Side-chain recognition between a minibinder and an Anaerolineales oxidase-domain protein

The target is the pyridoxamine 5'-phosphate oxidase putative domain-containing protein of an Anaerolineales bacterium, or possibly one domain of it: MLDHLRQRAVEALSSVHSVTLSTYGAAELQASSLPCEAVGLHLYLLLPIPSDHLLNLENHADVVVTTPLWQLRGTAVVLEAAACLPRLNLCHKPEAQWSRLVEIRPSQLNLRHPTKGGLIGWGFSETIDIDT

The starting design is a 67-residue minibinder: MQMEILSPNEILVTVNVFGEKVSFRVVYKNGELYVEVIKSEVKDKEFIELYPKRVHKRFSAAFKAAQ

A model of the two together, with the target as the first chain:
């Protein structure tokens, strides 16, 4: 991955404090808005233990994560409770006791660019492959 | 899903099941786990009976793995 593309991907992930997570599996299609924290090219989420996302992730790790400005495809890893990273702000929230920490590993990031000239309806997108 | 932390040992969770809200309380104290439906707009008796058991199972598995 070229350094400028990597830097743009890092900036996109770190530009948001919440995302929509989409999962599919035993609980069918699930989508939720969740707080997030980015470290480099990884995105971290707390999923409450009763969340149907956790049921889906047991057998299907592929996920989509969306914001108004970008969308990514990747895989989710549900981390062990002892792996909660001390430098993550999420791990210090009281919700962490009732949640599992999930690491999102992007493979493809699609950036949305607004329409130049203010035309209604059509922008364009740019794709960055992260795990080539 | 909304989660409110009532105390170190107790949460209130509200979920939306196709527009119908269900609220349940989870208590974990002295190694005991309780899940109780507080309010449900869902009227399906099978759901009301099975859902708290499913939630109980998920928390039991998560807390045993952490010990």
């Amino acid at each position: 991955m070229l350094d400028h593309l990597r830097q743009r991907a890092v900036e996109a992930l770190s530009s948001v404090h919440s995302v929509t997570l989409s999962t599919y599996g035993a609980a069918e299609l699930q989508a939720s808005s969740l707080p997030c924290e980015a470290v480099g090219l990884h995105l971290y989420l707390l999923l409450p233990i009763p969340s149907d996302h956790l049921l889906n992730l047991e057998n299907h790790a592929d996920v989509v994560v969306t914001t108004p400005l970008w969308q990514l495809r990747g895989t989710a890893v549900v981390l062990e409770a002892a792996a909660c990273l001390p430098r993550l702000n999420l791990c210090h929230k009281p919700e962490a006791q009732w949640s599992r920490l999930v690491e999102i590993r992007p493979s493809q990031l699609n950036l949305r660019h607004p329409t130049k000239g203010g035309l209604i309806g059509w922008g364009f997108s740019e794709t960055i492959d992260i795990d080539t | 899903m909304q989660m409110e932390i009532l105390s170190p040992n107790e949460i209130l969770v509200t979920v939306n099941v196709f527009g119908e809200k269900v609220s349940f309380r989870v208590v974990y104290k002295n190694g005991e786990l309780y899940v109780e439906v507080i309010k449900s707009e869902v009227k399906d008796k099978e759901f009301i009976e099975l859902y708290p058991k499913r939630v109980h199972k998920r928390f039991s598995a998560a807390f045993k793995a952490a010990q």

The site includes the target's Pro48, Ile49, Pro50, Ser51 and Asp52, and a helical stretch bearing Pro94, Glu95, Gln97 and Trp98. The binder meets it with three strands, a helix and nearby loops. All structures and binding effects described here are predicted by computation, not measured in a laboratory. Each candidate is made from the best design so far, and every mutation is in the binder.

1. The first candidate is Pro8→Ala/Phe59→Ile/Phe63→Trp. Pro8, in a loop, makes a backbone hydrogen bond to target Gln97. Both helix phenylalanines rest against target Trp98, and Phe59 also meets Ile49 and Pro50. If these mutations are applied, binding is predicted to fall sharply, so they are dropped. The binder has no reliable placement on the target. Reshaping both aromatic residues may spoil the fit around Trp98, but no single mutation can be blamed.

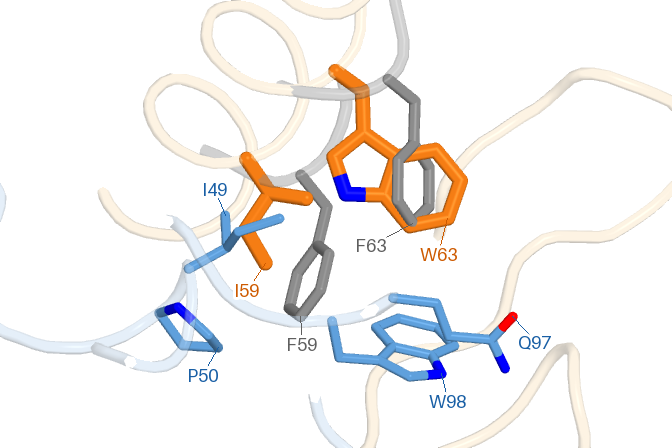
Phe59→Ile/Phe63→Trp near target Ile49, Pro50, Gln97 and Trp98, with old side chains in gray, new ones in orange and target residues in blue. Throughout, dashed lines are the polar contacts of just the one model drawn; the text counts only contacts that most of the models share.

2. Phe63→Met changes just one of the helix rings lying against target Trp98. This variant is one to drop, as it is predicted to bind far worse. No dependable bound arrangement emerges. Methionine is hydrophobic but flexible, which suggests that the position needs the size and flat shape of phenylalanine.

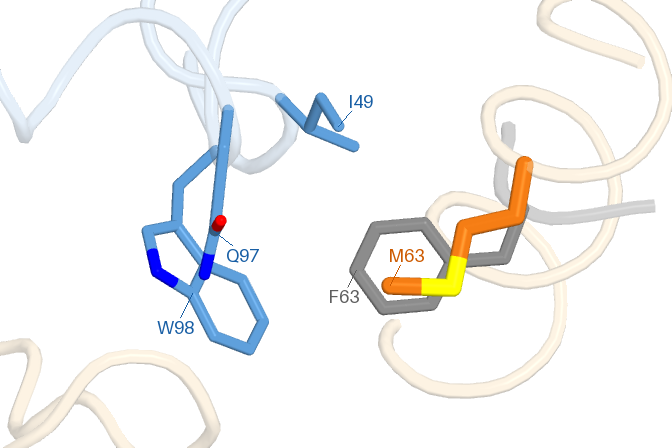
Phe63→Met beside target Ile49, Gln97 and Trp98.

3. Ala61→Lys lengthens a helix residue that has no lasting contact with the target. The computed outcome is a more stable complex, and the mutation is carried forward. Lys61 forms a salt bridge with target Glu58. Its long, positively charged side chain probably helps by reaching an acid that alanine cannot engage.

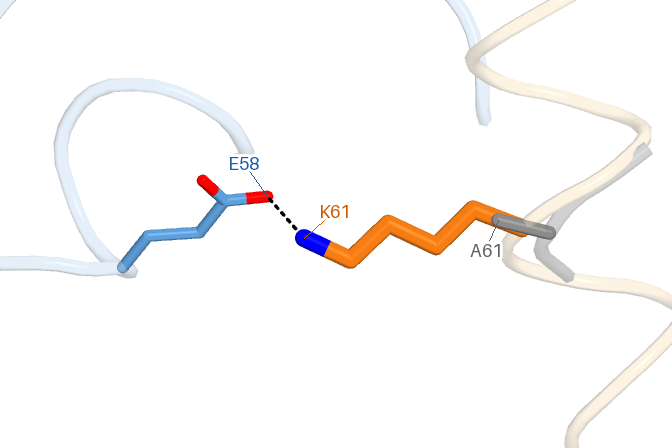
Ala61→Lys with target Glu58.

4. Phe24→His/Phe59→Glu alters a third-strand residue touching target Pro50 and the helix residue touching target Ile49, Pro50 and Trp98. The modelled hold on the target is much looser, and neither mutation is kept. The new contacts cannot be assigned with confidence. Burying glutamate among nonpolar groups is a likely cost, although the histidine may contribute.

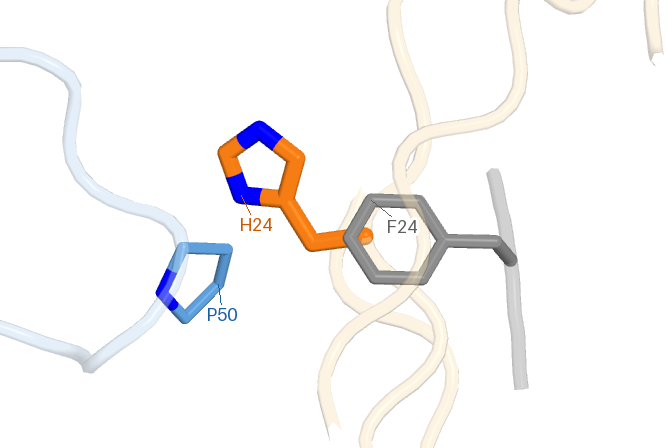
Phe24→His near target Pro50, with the variant laid onto the earlier design's pose.

5. Ile11→Val shortens a second-strand side chain that leans on target Trp98. Compared with the best design so far, this candidate shows a loss of predicted affinity and is set aside. Val11 still reaches Trp98, but with one carbon fewer it may fill the space less well in this setting.

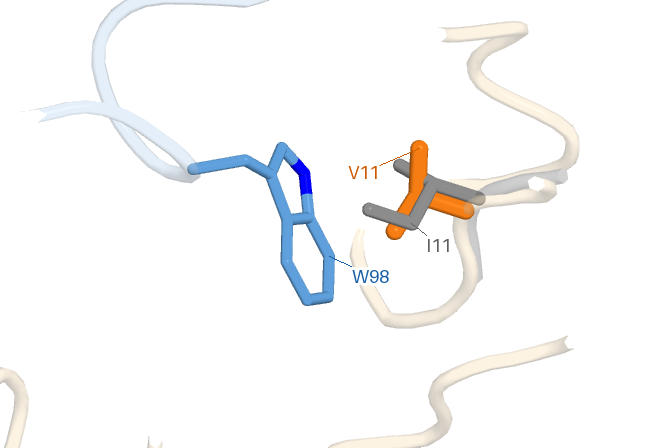
Ile11→Val beside target Trp98.

6. Leu12→Ile/Phe18→Arg/Val42→Ile changes a second-strand residue and two loop residues, none in steady contact with the target. The combination seems to hurt predicted binding and is discarded. The replacements do not engage the target either, so contacts leave the loss unexplained.

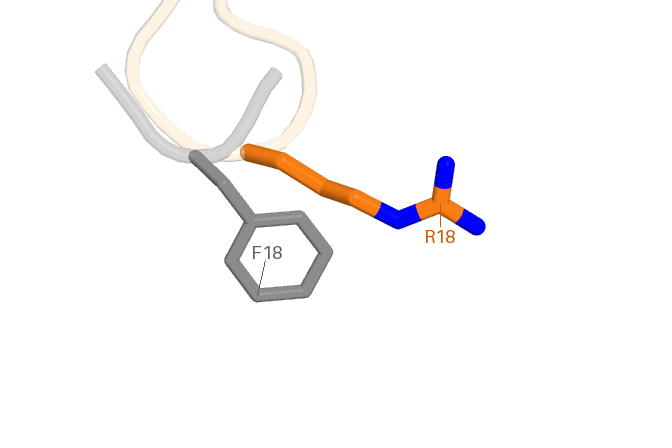
Phe18→Arg, with no target residue close enough to draw.

7. In Glu10→Gln/Ile11→Val/Ala66→Pro, second-strand Glu10 grazes target Trp98, Ile11 lies against it, and loop residue Ala66 has no regular partner. With these mutations, binding is predicted to rise, and all three are carried forward. Gln10, Val11 and Pro66 make much the same contacts as their predecessors. Elsewhere, binder Val55 meets target Pro50, binder Phe63 reaches target Ile49, and binder Ala62 gains a backbone hydrogen bond to target Arg100, while binder Phe24 leaves Pro50. A small change in seating may explain the gain. Since valine alone was unfavorable, the benefit presumably depends on one or both of its companions.

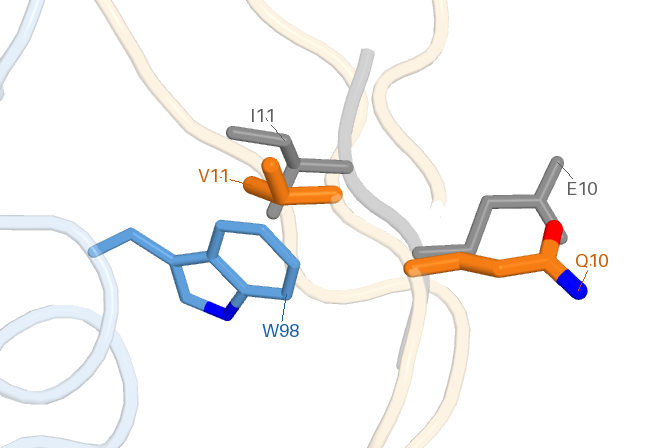
Glu10→Gln/Ile11→Val with target Trp98.

8. Ala65→Val enlarges a loop residue near the binder's C-terminus that makes no sustained target contact. The variant is a keeper, predicted to bind better. Val65 finds no partner either, and binder Met3 loses its contact with target Glu95. Neither observation accounts for the improvement.

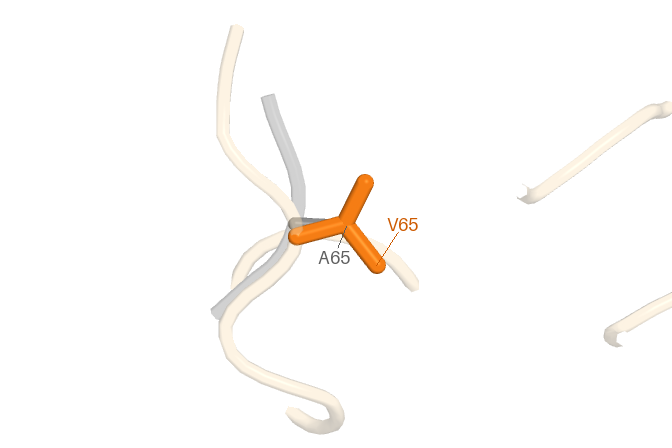
Ala65→Val, with no target residue near enough to show.

9. Gln10→Ile/Val11→Phe replaces the second-strand pair at target Trp98, which Gln10 brushes and Val11 presses against. The predicted outcome is a strongly destabilized complex, and the pair is rejected. No trustworthy binding geometry remains. A phenyl ring at position 11 may crowd Trp98, though this candidate cannot separate the two mutations.

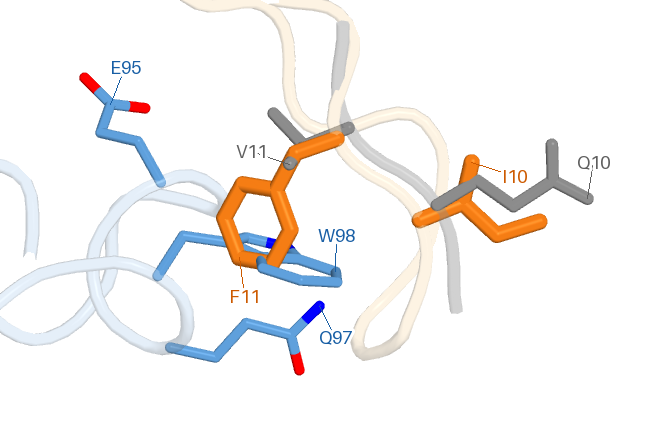
Gln10→Ile/Val11→Phe laid onto the earlier design's pose, near target Glu95, Gln97 and Trp98.

10. Pro8→Asp/Arg54→Glu changes the loop residue whose backbone bonds to target Gln97 and a helix arginine that at this stage forms a salt bridge with target Asp52. The computed hold is tighter, and both mutations are kept. Asp8 preserves the hydrogen bond, which needs no particular side chain. Glu54 has no steady target contact, and binder Val55 parts from target Pro50. These losses do not explain the gain, but they suggest that the Arg54 bridge is dispensable.

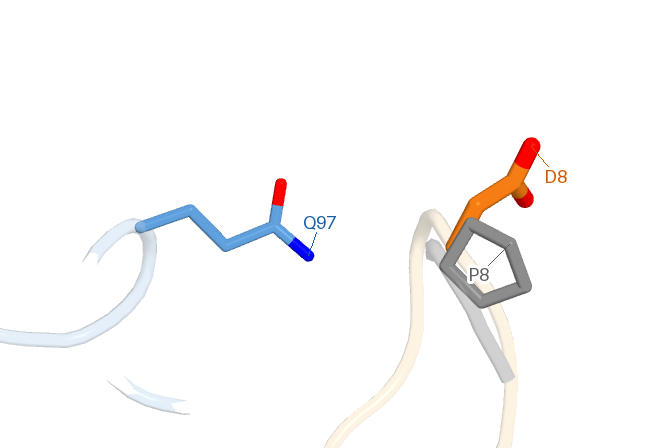
Pro8→Asp with target Gln97.

11. Val11→Phe places a ring at the second-strand position adjoining target Trp98. Relative to the best design so far, the candidate shows a large loss of predicted affinity, so valine stays. Its position on the target is uncertain. Phenylalanine alone is enough to do the damage, probably because the space beside Trp98 suits a compact, branched side chain.

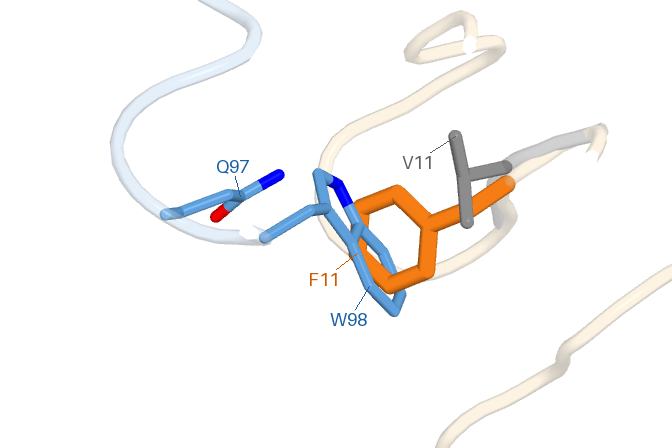
Val11→Phe laid onto the earlier design's pose, beside target Gln97 and Trp98.

12. Met1→Leu/Asp8→Ser/Arg58→Ala alters three interface residues. N-terminal Met1 touches target Pro48, Pro50 and Ser51, and loop residue Asp8 bonds to target Gln97. From the helix, Arg58 lies along target Pro50, hydrogen-bonds to its backbone and pairs with target Asp52. The change appears to weaken modelled binding and is not adopted. Leu1 loses Ser51, Ser8 keeps the backbone bond, and Ala58 makes only nonpolar contact with target Ile49 and Pro50. Binder Ile5 gains target Trp98, but binder Ala62 loses its bond to target Arg100. Removing the arginine's polar interactions is a plausible cause, though not isolated here.

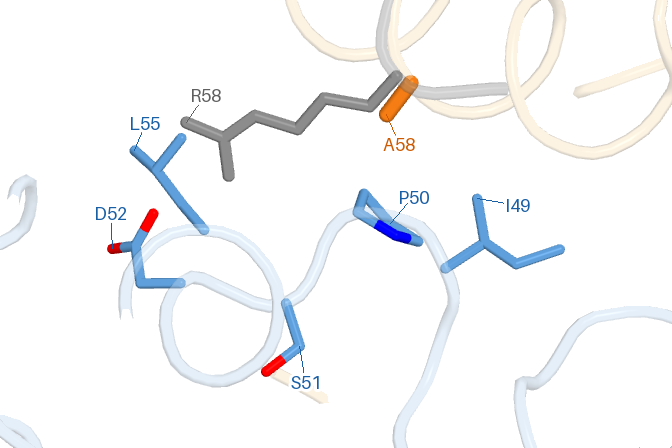
Arg58→Ala among target Ile49, Pro50, Ser51, Asp52 and Leu55.

13. Lys57→Arg exchanges positive residues at a helix position with no persistent target contact. If it is applied, binding is expected to stay about flat, so lysine remains. Arg57 skims target Leu55, and binder Arg58 now rests on that leucine too. These contacts are presumably too peripheral to matter.

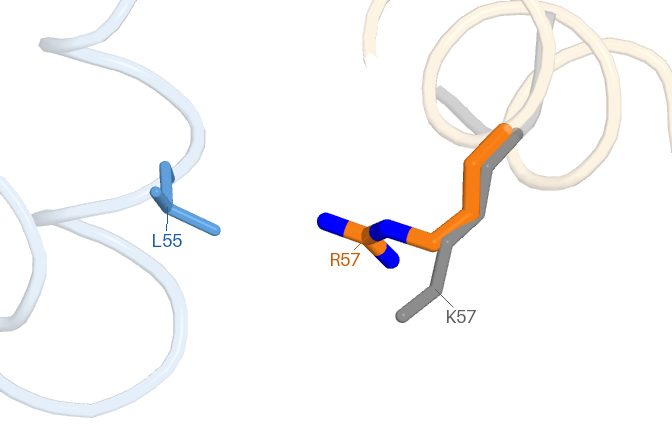
Lys57→Arg near target Leu55.

14. Leu12→Ile/Val22→Ala changes residues in the second and third strands, neither regularly touching the target. The variant brings no clear gain or loss in predicted binding and is not retained. Both positions remain out of contact. Binder Ile5 reaches target Trp98 as binder Val26 leaves it, apparently a minor rearrangement.

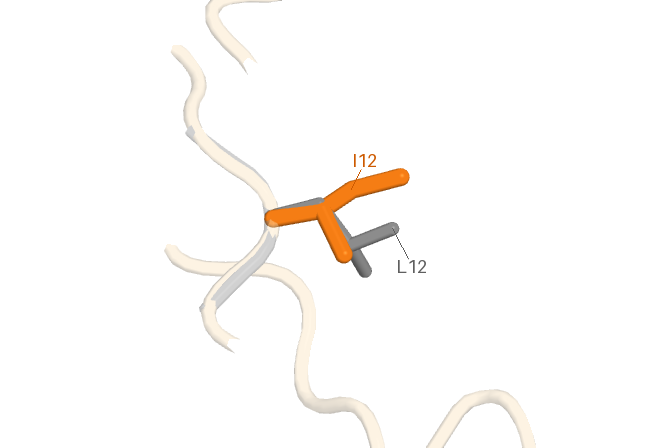
Leu12→Ile, with no target residue within drawing range.

15. Phe63→Leu replaces the helix ring that now spans target Ile49 and Trp98. The modelled outcome is a less stable complex, and phenylalanine is retained. Leu63 keeps Ile49 but misses Trp98. Binder Val26 also loses Trp98, and the bond from binder Ala62 to target Arg100 disappears. As with methionine, hydrophobicity seems an inadequate substitute for the phenyl ring's reach and shape.

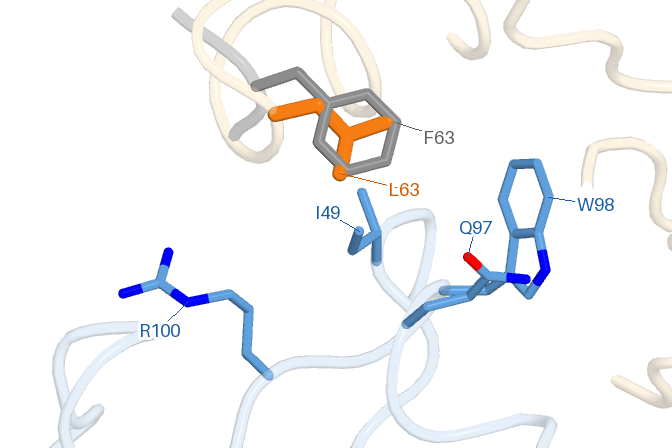
Phe63→Leu with target Ile49, Gln97, Trp98 and Arg100.

16. Val22→Ala, by itself, trims a third-strand residue with no steady target partner. The predicted hold is neither appreciably tighter nor looser, and the best design so far stands. Ala22 stays out of contact, while binder Val26 again leaves target Trp98, suggesting that this particular contact contributes little.

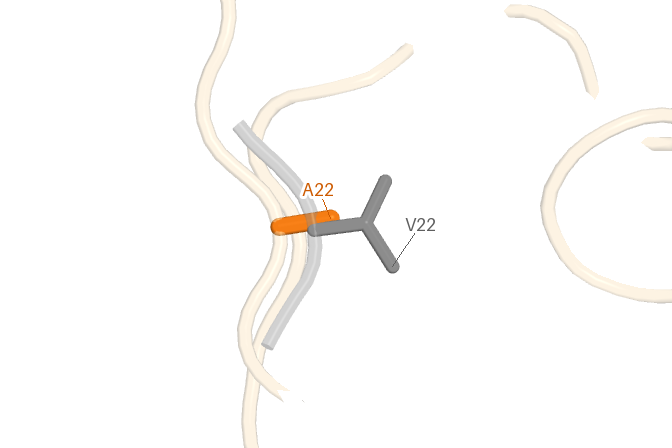
Val22→Ala, with no target residue close enough to appear.

17. Ala62→Val enlarges the helix residue that sits against target Ile49 and makes a backbone hydrogen bond to target Arg100. Against the best design so far, it shows a steep loss of computed affinity and is dropped. Val62 touches both Ile49 and Arg100, but the hydrogen bond is gone. The branched side chain probably prevents the close approach that alanine allows, and valine is also less suited to a helix.

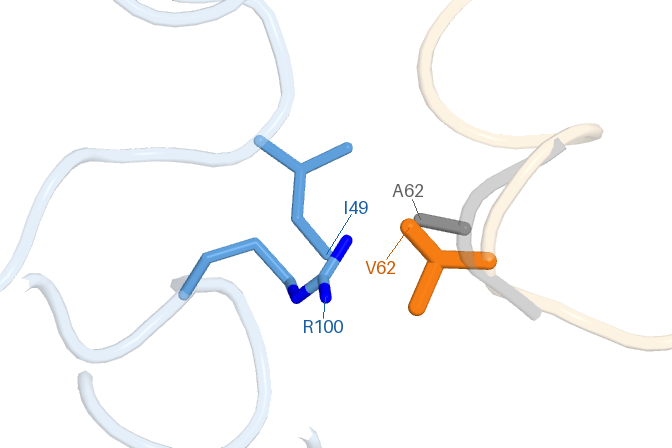
Ala62→Val with target Ile49 and Arg100.

18. Arg58→Ser shortens the helix residue that contacts target Pro50, bonds to its backbone and forms a salt bridge with target Asp52. The change seems to hurt predicted binding severely, and arginine stays. Ser58 touches target Ile49 and Pro50 but makes neither polar interaction. Binder Met1 also loses target Ser51, and binder Ala62 its bond to target Arg100. Serine, like alanine, presumably lacks the length and charge to anchor this part of the helix.

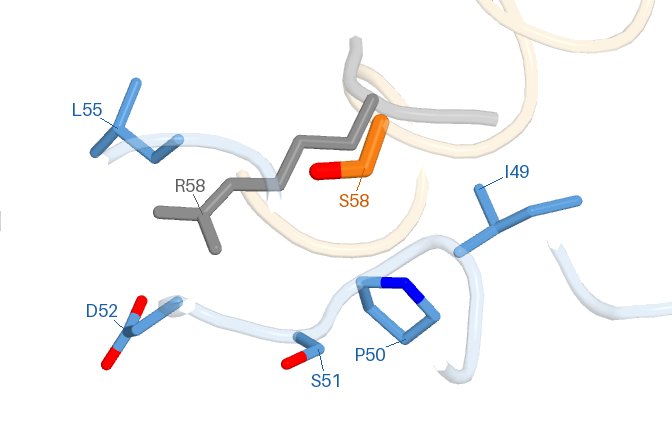
Arg58→Ser among target Ile49, Pro50, Ser51, Asp52 and Leu55.

The best design overall is candidate 10, which is predicted to bind far better than the starting design. It carries Pro8→Asp/Glu10→Gln/Ile11→Val/Arg54→Glu/Ala61→Lys/Ala65→Val/Ala66→Pro, giving the sequence: MQMEILSDNQVLVTVNVFGEKVSFRVVYKNGELYVEVIKSEVKDKEFIELYPKEVHKRFSKAFKVPQ

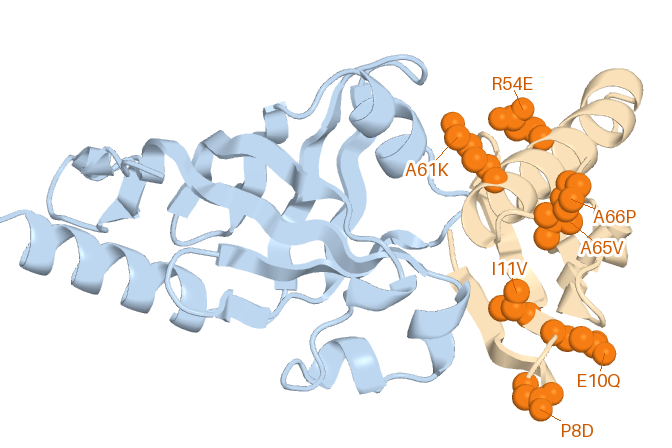
The whole final complex, with the target in pale blue, the binder in pale orange and side chains that differ from the start as orange spheres.

The predictions favor a closely fitted nonpolar surface over target Ile49, Pro50 and Trp98. Binder Phe59 and Phe63 supply it from the helix, while Met3, Val11, Val26 and Tyr28 gather around Trp98 from the strands. At the edges, binder Met1 covers target Pro48, Pro50 and Ser51, binder Ile5 meets target Pro94 and Glu95, and the backbone at position 8 bonds to target Gln97. Long positive side chains are favored opposite two target acids, Arg58 for Asp52 and Lys61 for Glu58. Position 62 does better with a small alanine, whose backbone can bond to target Arg100, and position 11 with a branched aliphatic residue.

The predictions disfavor phenylalanine at binder position 11, valine at 62, methionine or leucine at 63, and a short side chain at 58. Replacing Phe59 also looks risky, although it is only changed alongside other residues. Val65, Gln10/Val11/Pro66 as a set and Asp8/Glu54 as a pair improve predicted binding without new contacts of their own, so positions that do not touch the target also deserve attention.